# Substitutions in an antibody Fv against Centromere protein X

The starting design is an antibody Fv that sits against a mostly helical surface of vertebrate Centromere protein X.

Starting design: VH: DVQLVESGGGLVQPGGSRKLSCSASGFTFSDYNMHWVRQAPEKGLEWVAYISNDGDFKYYADTVKGRFTISRDDPKNTLFLQMTSLRSEDTAMYYCVRVALLEGGEIEMFWGQGTTLTVSS VL: DIVMTQATSSVPVTPGESVSISCRSSKSENPLLQLLQLYWFLQRPGQSPQLLIYRGTNRASGVPDRFSGSGSGTAFTLTISRLEAEDVGVYYCMQKVFARFTFGAGTKLELK

Target: MDQQWRANFKRATVGKLLAMHFKDEKTKVNADALKLMTSLLRLFVTEAAMRAGRQAESEAVDVVDVAHLEKVLPQLLLDF

The two are predicted to dock like this:
Amino acid sequence: MDQQWRANFKRATVGKLLAMHFKDEKTKVNADALKLMTSLLRLFVTEAAMRAGRQAESEAVDVVDVAHLEKVLPQLLLDF
Amino acid sequence: DVQLVESGGGLVQPGGSRKLSCSASGFTFSDYNMHWVRQAPEKGLEWVAYISNDGDFKYYADTVKGRFTISRDDPKNTLFLQMTSLRSEDTAMYYCVRVALLEGGEIEMFWGQGTTLTVSS
Amino acid sequence: DIVMTQATSSVPVTPGESVSISCRSSKSENPLLQLLQLYWFLQRPGQSPQLLIYRGTNRASGVPDRFSGSGSGTAFTLTISRLEAEDVGVYYCMQKVFARFTFGAGTKLELK
């Protein structure tokens, strides 16, 4: 895989999503932990997209549909 | 106890074909994703191929894409590696490997004893 | 296309010493994520590979505490303190990205 990691989730968005689920207002996310979570989300989405794209290609269709994602997601968890 | 027994190796000419088998016992074969890993003499380990437990997802190392096909026959508890267009670089011990993700991120691996493929004139 | 490089192919060792084995990856946007994808194996002569370290720093079940894993940037280290004779063999680092594995070339520890 020769592609650079050009697209990513915004750290501010990920940070807000995490903070929305803390009970204590003083709870913070360390900068390294935020970078790790963002990288993990990107890794998971990228792998799901690659697998779903291959599934659509094997069916000779150009559009990744919900059914392709439904098929790949459980297996993706087993492989993680 | 888990057992994985590979077979089907031997001497093959360059450009030839060969199908390796791995007979599994001691576990529910259809529950597990399976891999082939090879080890050439004086060389290290190289991952070759993967097949999901339901058989729907297959992945290959770049070095074997288009030439090797992994498959499984769950009623017979057997994993296969169909190899074509063999090259001298494919000479190696081939292992059948069961890999499972455990809680905490540890992986559990069971390796067969291996079967040797030699690609030579 | 990830390449895992173990630059040292062989290290002569003496029981009781501390030994470090290095592994370097070719790419990393996030070194901590890459450390979490890193595994170490020992293959003793005539045996199948045994998992030693998973997720960069965690000892696998049954592995003695003299084995430890660490990483900094794209460089990863397996350290064996108070090496024992049974620790000889070939050590491999491996990156696991879902179901795809990429092994380093191995580093052999030999007595003497």

All structures and binding effects here are inferred by computation rather than observed. Numbering is sequential along each chain. Binder residues carry VH or VL, and unprefixed residues belong to the target.

CDR-L1 lies along L36, S39, L40 and L43. In CDR-L3, VL F98 nestles among L43, F44, E47, L76, D79 and F80. CDR-H2 spans R51, R54 and the helix from K71 to D79, while VH L101, VL R55 and VL K96 gather around the terminal F80.

## VH Y59D, VL L32Y and VL L33V

With these substitutions, the binder likely ranks far below the starting design. VH Y59 originally hydrogen-bonds to R51 and rests against R54, VL L32 grazes L36, and VL L33 covers L36, S39, L40 and L43. The variant cannot be placed reliably, so lost packing is only a possible cause.

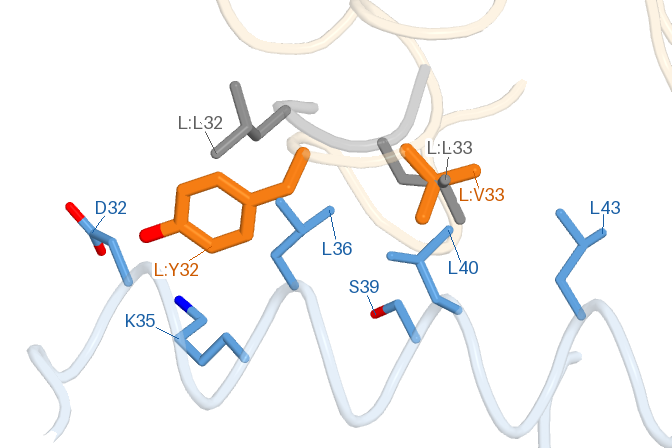
VL L33V and VL L32Y are overlaid on the earlier pose near D32, L36, L40 and L43, with old side chains gray, new ones orange and target residues blue. The close-ups each come from a single predicted structure, whose polar contacts are dashed; the text counts only contacts that most of the models share.

## VL F98M

For VL F98M, the predicted verdict is a greatly impaired binder. The phenylalanine fills a largely hydrophobic site lined by L43, F44, L76 and F80. No dependable pose emerges for methionine, but its flexible chain probably replaces a broad, rigid ring poorly.

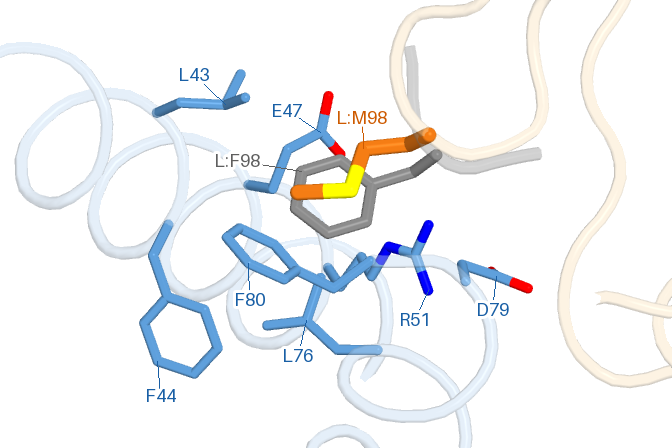
VL F98M is shown among L43, F44, L76 and F80.

## VL R55K

If VL R55K is introduced, binding is expected to weaken. Arginine donates a hydrogen bond to the F80 backbone. The variant's placement is uncertain, but lysine keeps the charge, which suggests that arginine's reach or bonding geometry matters.

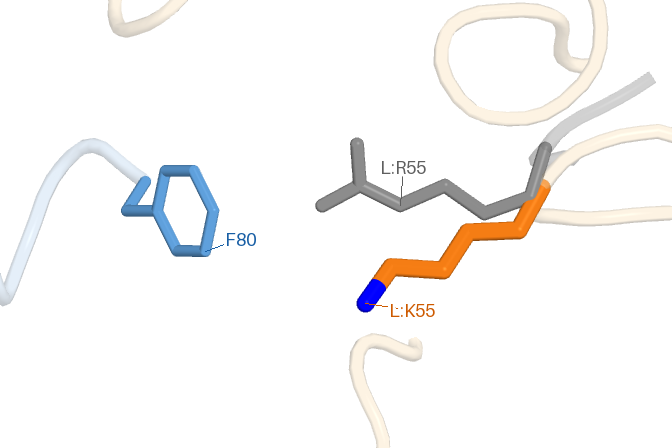
VL R55K is shown beside F80.

## VL L32I and VL L36T

Together, these substitutions sharply lower predicted affinity. VL L36 rests on the target's L36, which VL L32 only brushes. Small, polar threonine may strip away hydrophobic cover, though the new contacts are unresolved and neither change is tested alone.

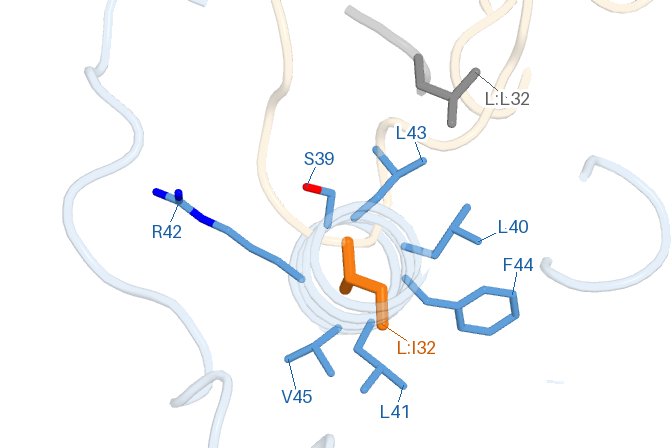
VL L32I is overlaid on the earlier pose, with target residues S39 through V45.

## VH Y50A, VL L33Y and VL F98P

Carrying this trio, the binder likely falls far behind the starting design, which is still the current lead. Alanine cannot make the hydrogen bonds of VH Y50 to Q75 and D79, tyrosine adds bulk where VL L33 meets the helix, and proline removes the VL F98 aromatic ring. Any of these could contribute, and there is no trustworthy pose to consult.

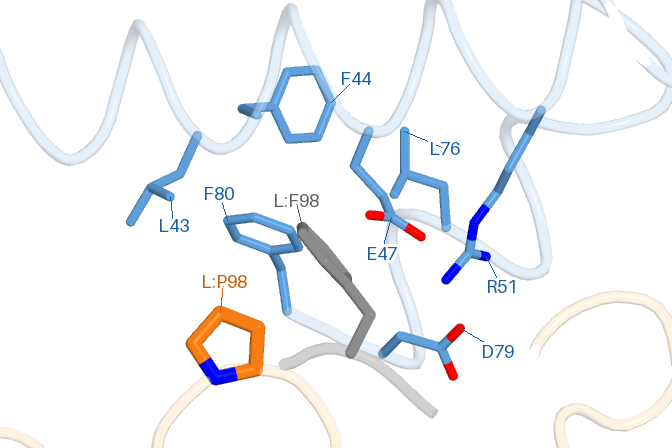
VL F98P is shown among L43, F44, L76 and F80.

## VH L101E

The computed verdict on VH L101E is an impaired binder. Leucine lies against F80, whereas glutamate's position is undetermined. A negative charge may be unwelcome so near D79 and the end of the target chain.

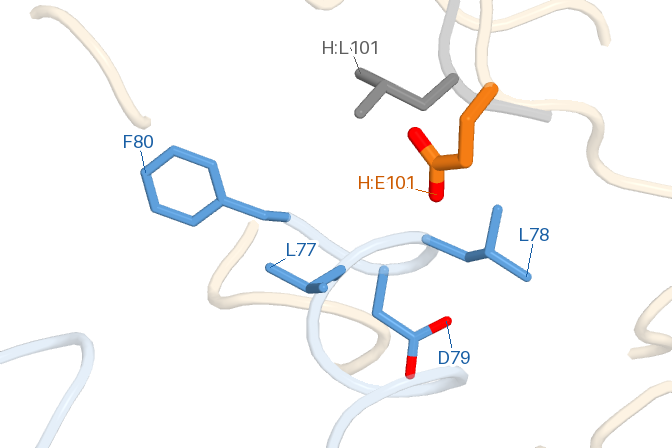
VH L101E is shown beside L78, D79 and F80.

## VH S52T and VH D56S

If both are introduced, the prediction is improved binding, and the variant becomes the current lead. VH T52 keeps serine's contact with Q75, while VH S56 gives up a salt bridge to K71 and only skims the target. Nearby, VH F57 shifts from K71 and Q75 onto R51, and VH Y59 gains a hydrogen bond to E47 and contact with M50. This resettling of CDR-H2 may outweigh the lost charge pair.

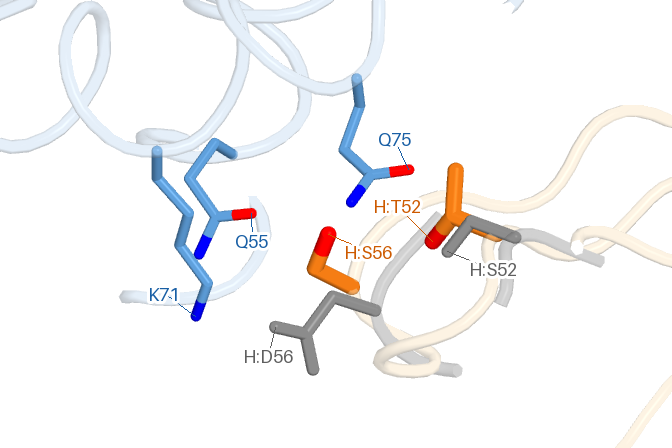
VH D56S and VH S52T are shown with Q55, K71 and Q75.

## VL N30D

VL N30D raises predicted affinity and is carried forward. Like asparagine, aspartate touches and hydrogen-bonds to S39, and VL L32 now settles against D32. The added negative charge plausibly suits a stretch of helix bearing K35 and R42.

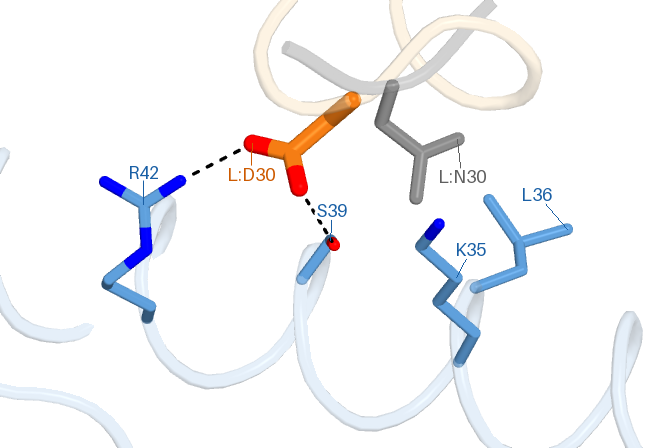
VL N30D is shown with K35, L36, S39 and R42.

## VL R55Y and VL R100Q

With this pair, the binder likely ranks far below the current lead. VL Y55 loses arginine's hydrogen bond to the F80 backbone and scarcely reaches that residue. VL Q100 loses the salt bridge to E47 and finds no stable partner. New hydrogen bonds from VH N33 and VH S56 to Q75 apparently cannot compensate.

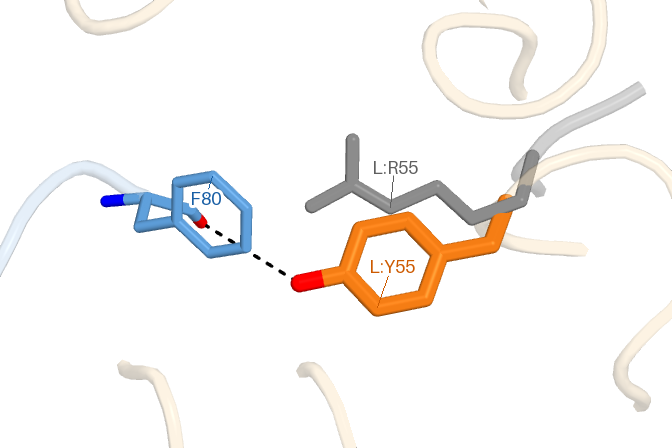
VL R55Y is shown beside F80.

## VH F57E, VH L101N and VL Q37L

This step's predicted verdict is an improved binder, and all three substitutions enter the current lead. VH E57 lies against V72, whereas phenylalanine leans on R51. VH N101 trades leucine's contact with F80 for packing against D79 and a hydrogen bond to the L78 backbone. VL L37 makes hydrophobic contact with L43, which glutamine only grazes.

Elsewhere, VL L36 moves from the target's L36 to L40, and VH N33 and VH N53 lose hydrogen bonds to D79 and Q75, respectively. The gain cannot be assigned to any one substitution.

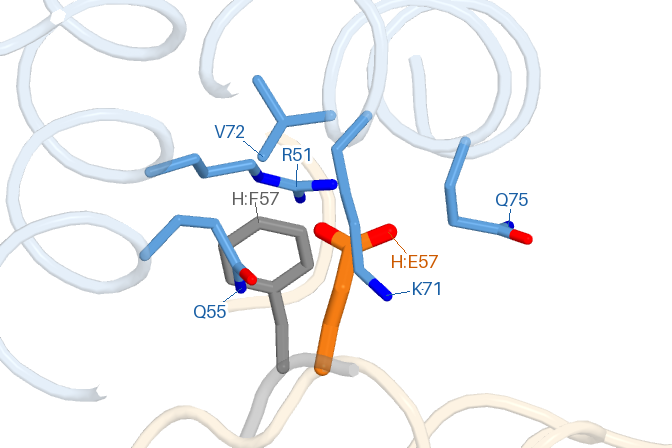
VH F57E is shown with R51, K71, V72 and Q75.

## VL L32R

If VL L32R is introduced, the expected result is impairment. Arginine keeps leucine's contact with D32 and adds a salt bridge and a hydrogen bond to its backbone. Although VL E29 and VL L33 also gain contacts, VL D30 loses its hydrogen bond to S39, VL L36 leaves L40, and VL R55 stops packing against F80. The new charge pair may come at the cost of the surrounding fit.

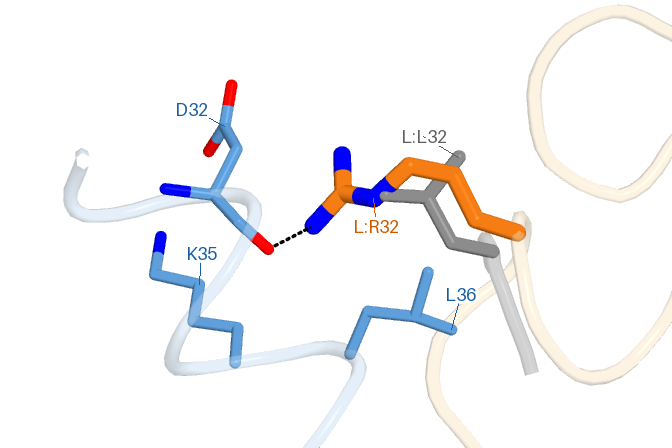
VL L32R is shown with D32, K35 and L36.

## VH N33D, VL D30Y and VL K96R

These changes greatly lower computed affinity. In the current lead, VH N33 skims Q75 and D79, VL D30 bonds to S39 and pairs with R42, and VL K96 bonds to the backbone of D79 and F80. The variant has no reliable pose, but losing the R42 pairing and placing an acid near D79 are both plausible costs.

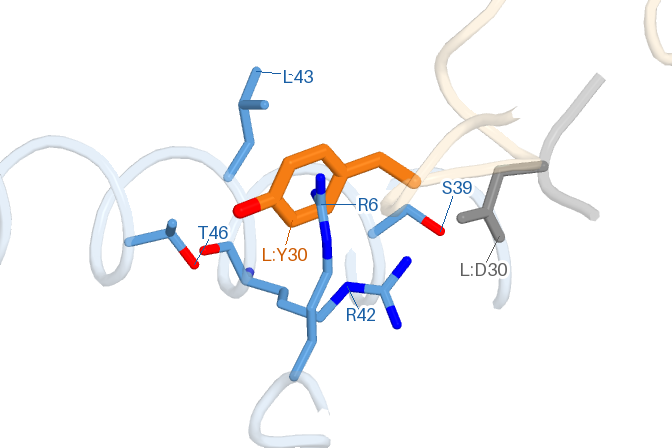
VL D30Y is overlaid on the earlier pose near S39, R42 and L43.

## VH S56Y

With VH S56Y, the binder likely ranks alongside the current lead, which is retained. Serine lightly brushes Q55 and K71, and tyrosine brushes only Q55, so the ring seems to find little to grip.

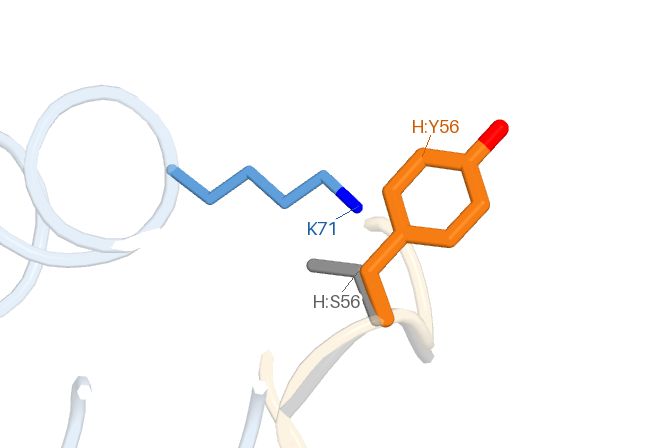
VH S56Y is shown near K71.

## VH S56N

For VH S56N, the modelled verdict is an equivalent binder, and serine stays. Asparagine makes the same glancing contacts with Q55 and K71, consistent with a tolerant position on the rim.

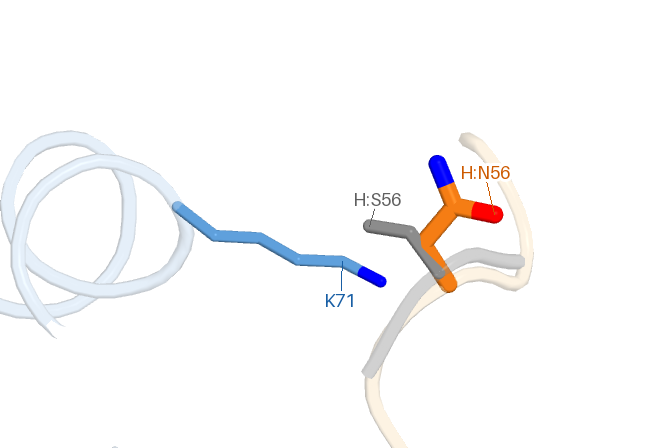
VH S56N is shown near K71.

## VH N33A and VL R100Y

If these are introduced, binding is predicted to suffer badly. VH A33, like asparagine, remains marginal to the interface. VL Y100 touches and hydrogen-bonds to E47 but cannot form arginine's salt bridge. Despite new VH hydrogen bonds, packing against D79 and L43 thins. Both variants lacking VL R100 fare poorly, hinting that its charge matters, though neither isolates it.

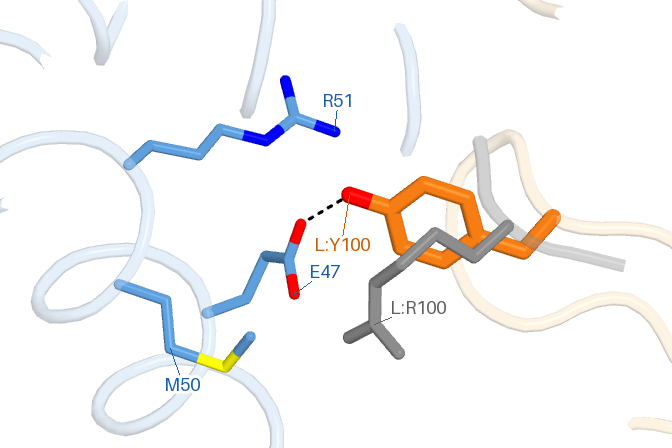
VL R100Y is shown with E47, M50 and R51.

## VL D30Y, VL L33F and VL K96H

This combination steeply reduces predicted affinity. It replaces the acid paired with R42, enlarges the leucine lying on L36, S39 and L40, and shortens the side chain that reaches the D79 and F80 backbone. With no credible placement for the variant, the cause stays open.

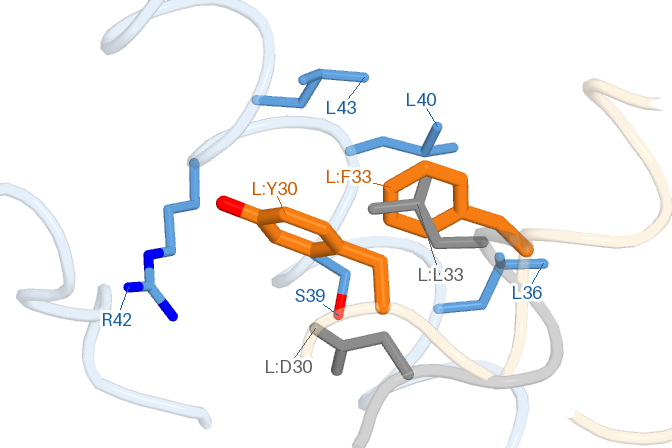
VL L33F and VL D30Y are shown with L36, S39, L40, R42 and L43.

## VL L33F

With VL L33F alone, the binder likely ranks below the current lead. Phenylalanine keeps leucine's contacts and also reaches L43, but VL L37 loses L43 and VL L36 slips from L40 to the target's L36. The larger ring seems to displace its neighbors.

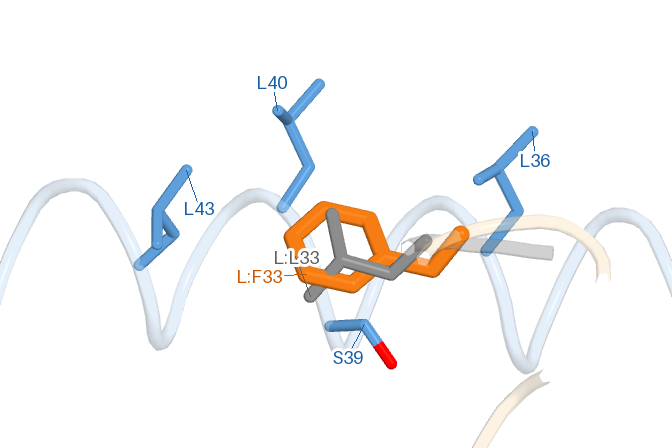
VL L33F is shown with L36, S39, L40 and L43.

## The final design and what the target wants

The best design combines VH S52T, VH D56S, VH F57E and VH L101N with VL N30D and VL Q37L. It is predicted to bind far better than the starting design, and its interface is modelled with moderate confidence.

Final design: VH: DVQLVESGGGLVQPGGSRKLSCSASGFTFSDYNMHWVRQAPEKGLEWVAYITNDGSEKYYADTVKGRFTISRDDPKNTLFLQMTSLRSEDTAMYYCVRVANLEGGEIEMFWGQGTTLTVSS VL: DIVMTQATSSVPVTPGESVSISCRSSKSEDPLLQLLLLYWFLQRPGQSPQLLIYRGTNRASGVPDRFSGSGSGTAFTLTISRLEAEDVGVYYCMQKVFARFTFGAGTKLELK

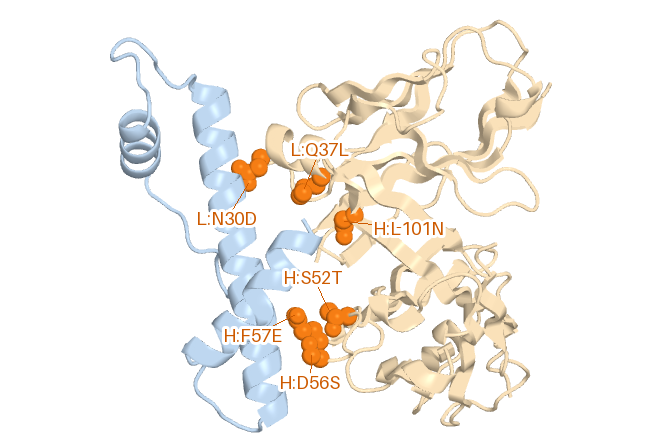
The final complex shows the target in pale blue, the binder in pale orange and the side chains that differ from the start as orange spheres.

The predictions favor a closely fitted hydrophobic center, with the VL F98 ring among L43, F44, L76 and F80, and VL L33, VL L36 and VL L37 along the adjoining helix. Shape appears to count, since VL F98M and VL L33F each lose ground while remaining hydrophobic.

Around that center, they favor complementary charges, with VL D30 near R42 and VL R100 at E47. The target's final residues are best met by hydrogen-bond donors: VL R55, VL K96 and neutral VH N101 for the backbone, and VH Y50 for Q75 and D79. VH Y59 supplies a ring against R51 and R54. Support for several of these comes only from combined substitutions, while VH position 56 accepts serine, asparagine or tyrosine about equally.

The predictions argue against an acid at VH 101, lysine at VL 55 and arginine at VL 32, and more broadly against gaining a local contact at the expense of neighboring ones.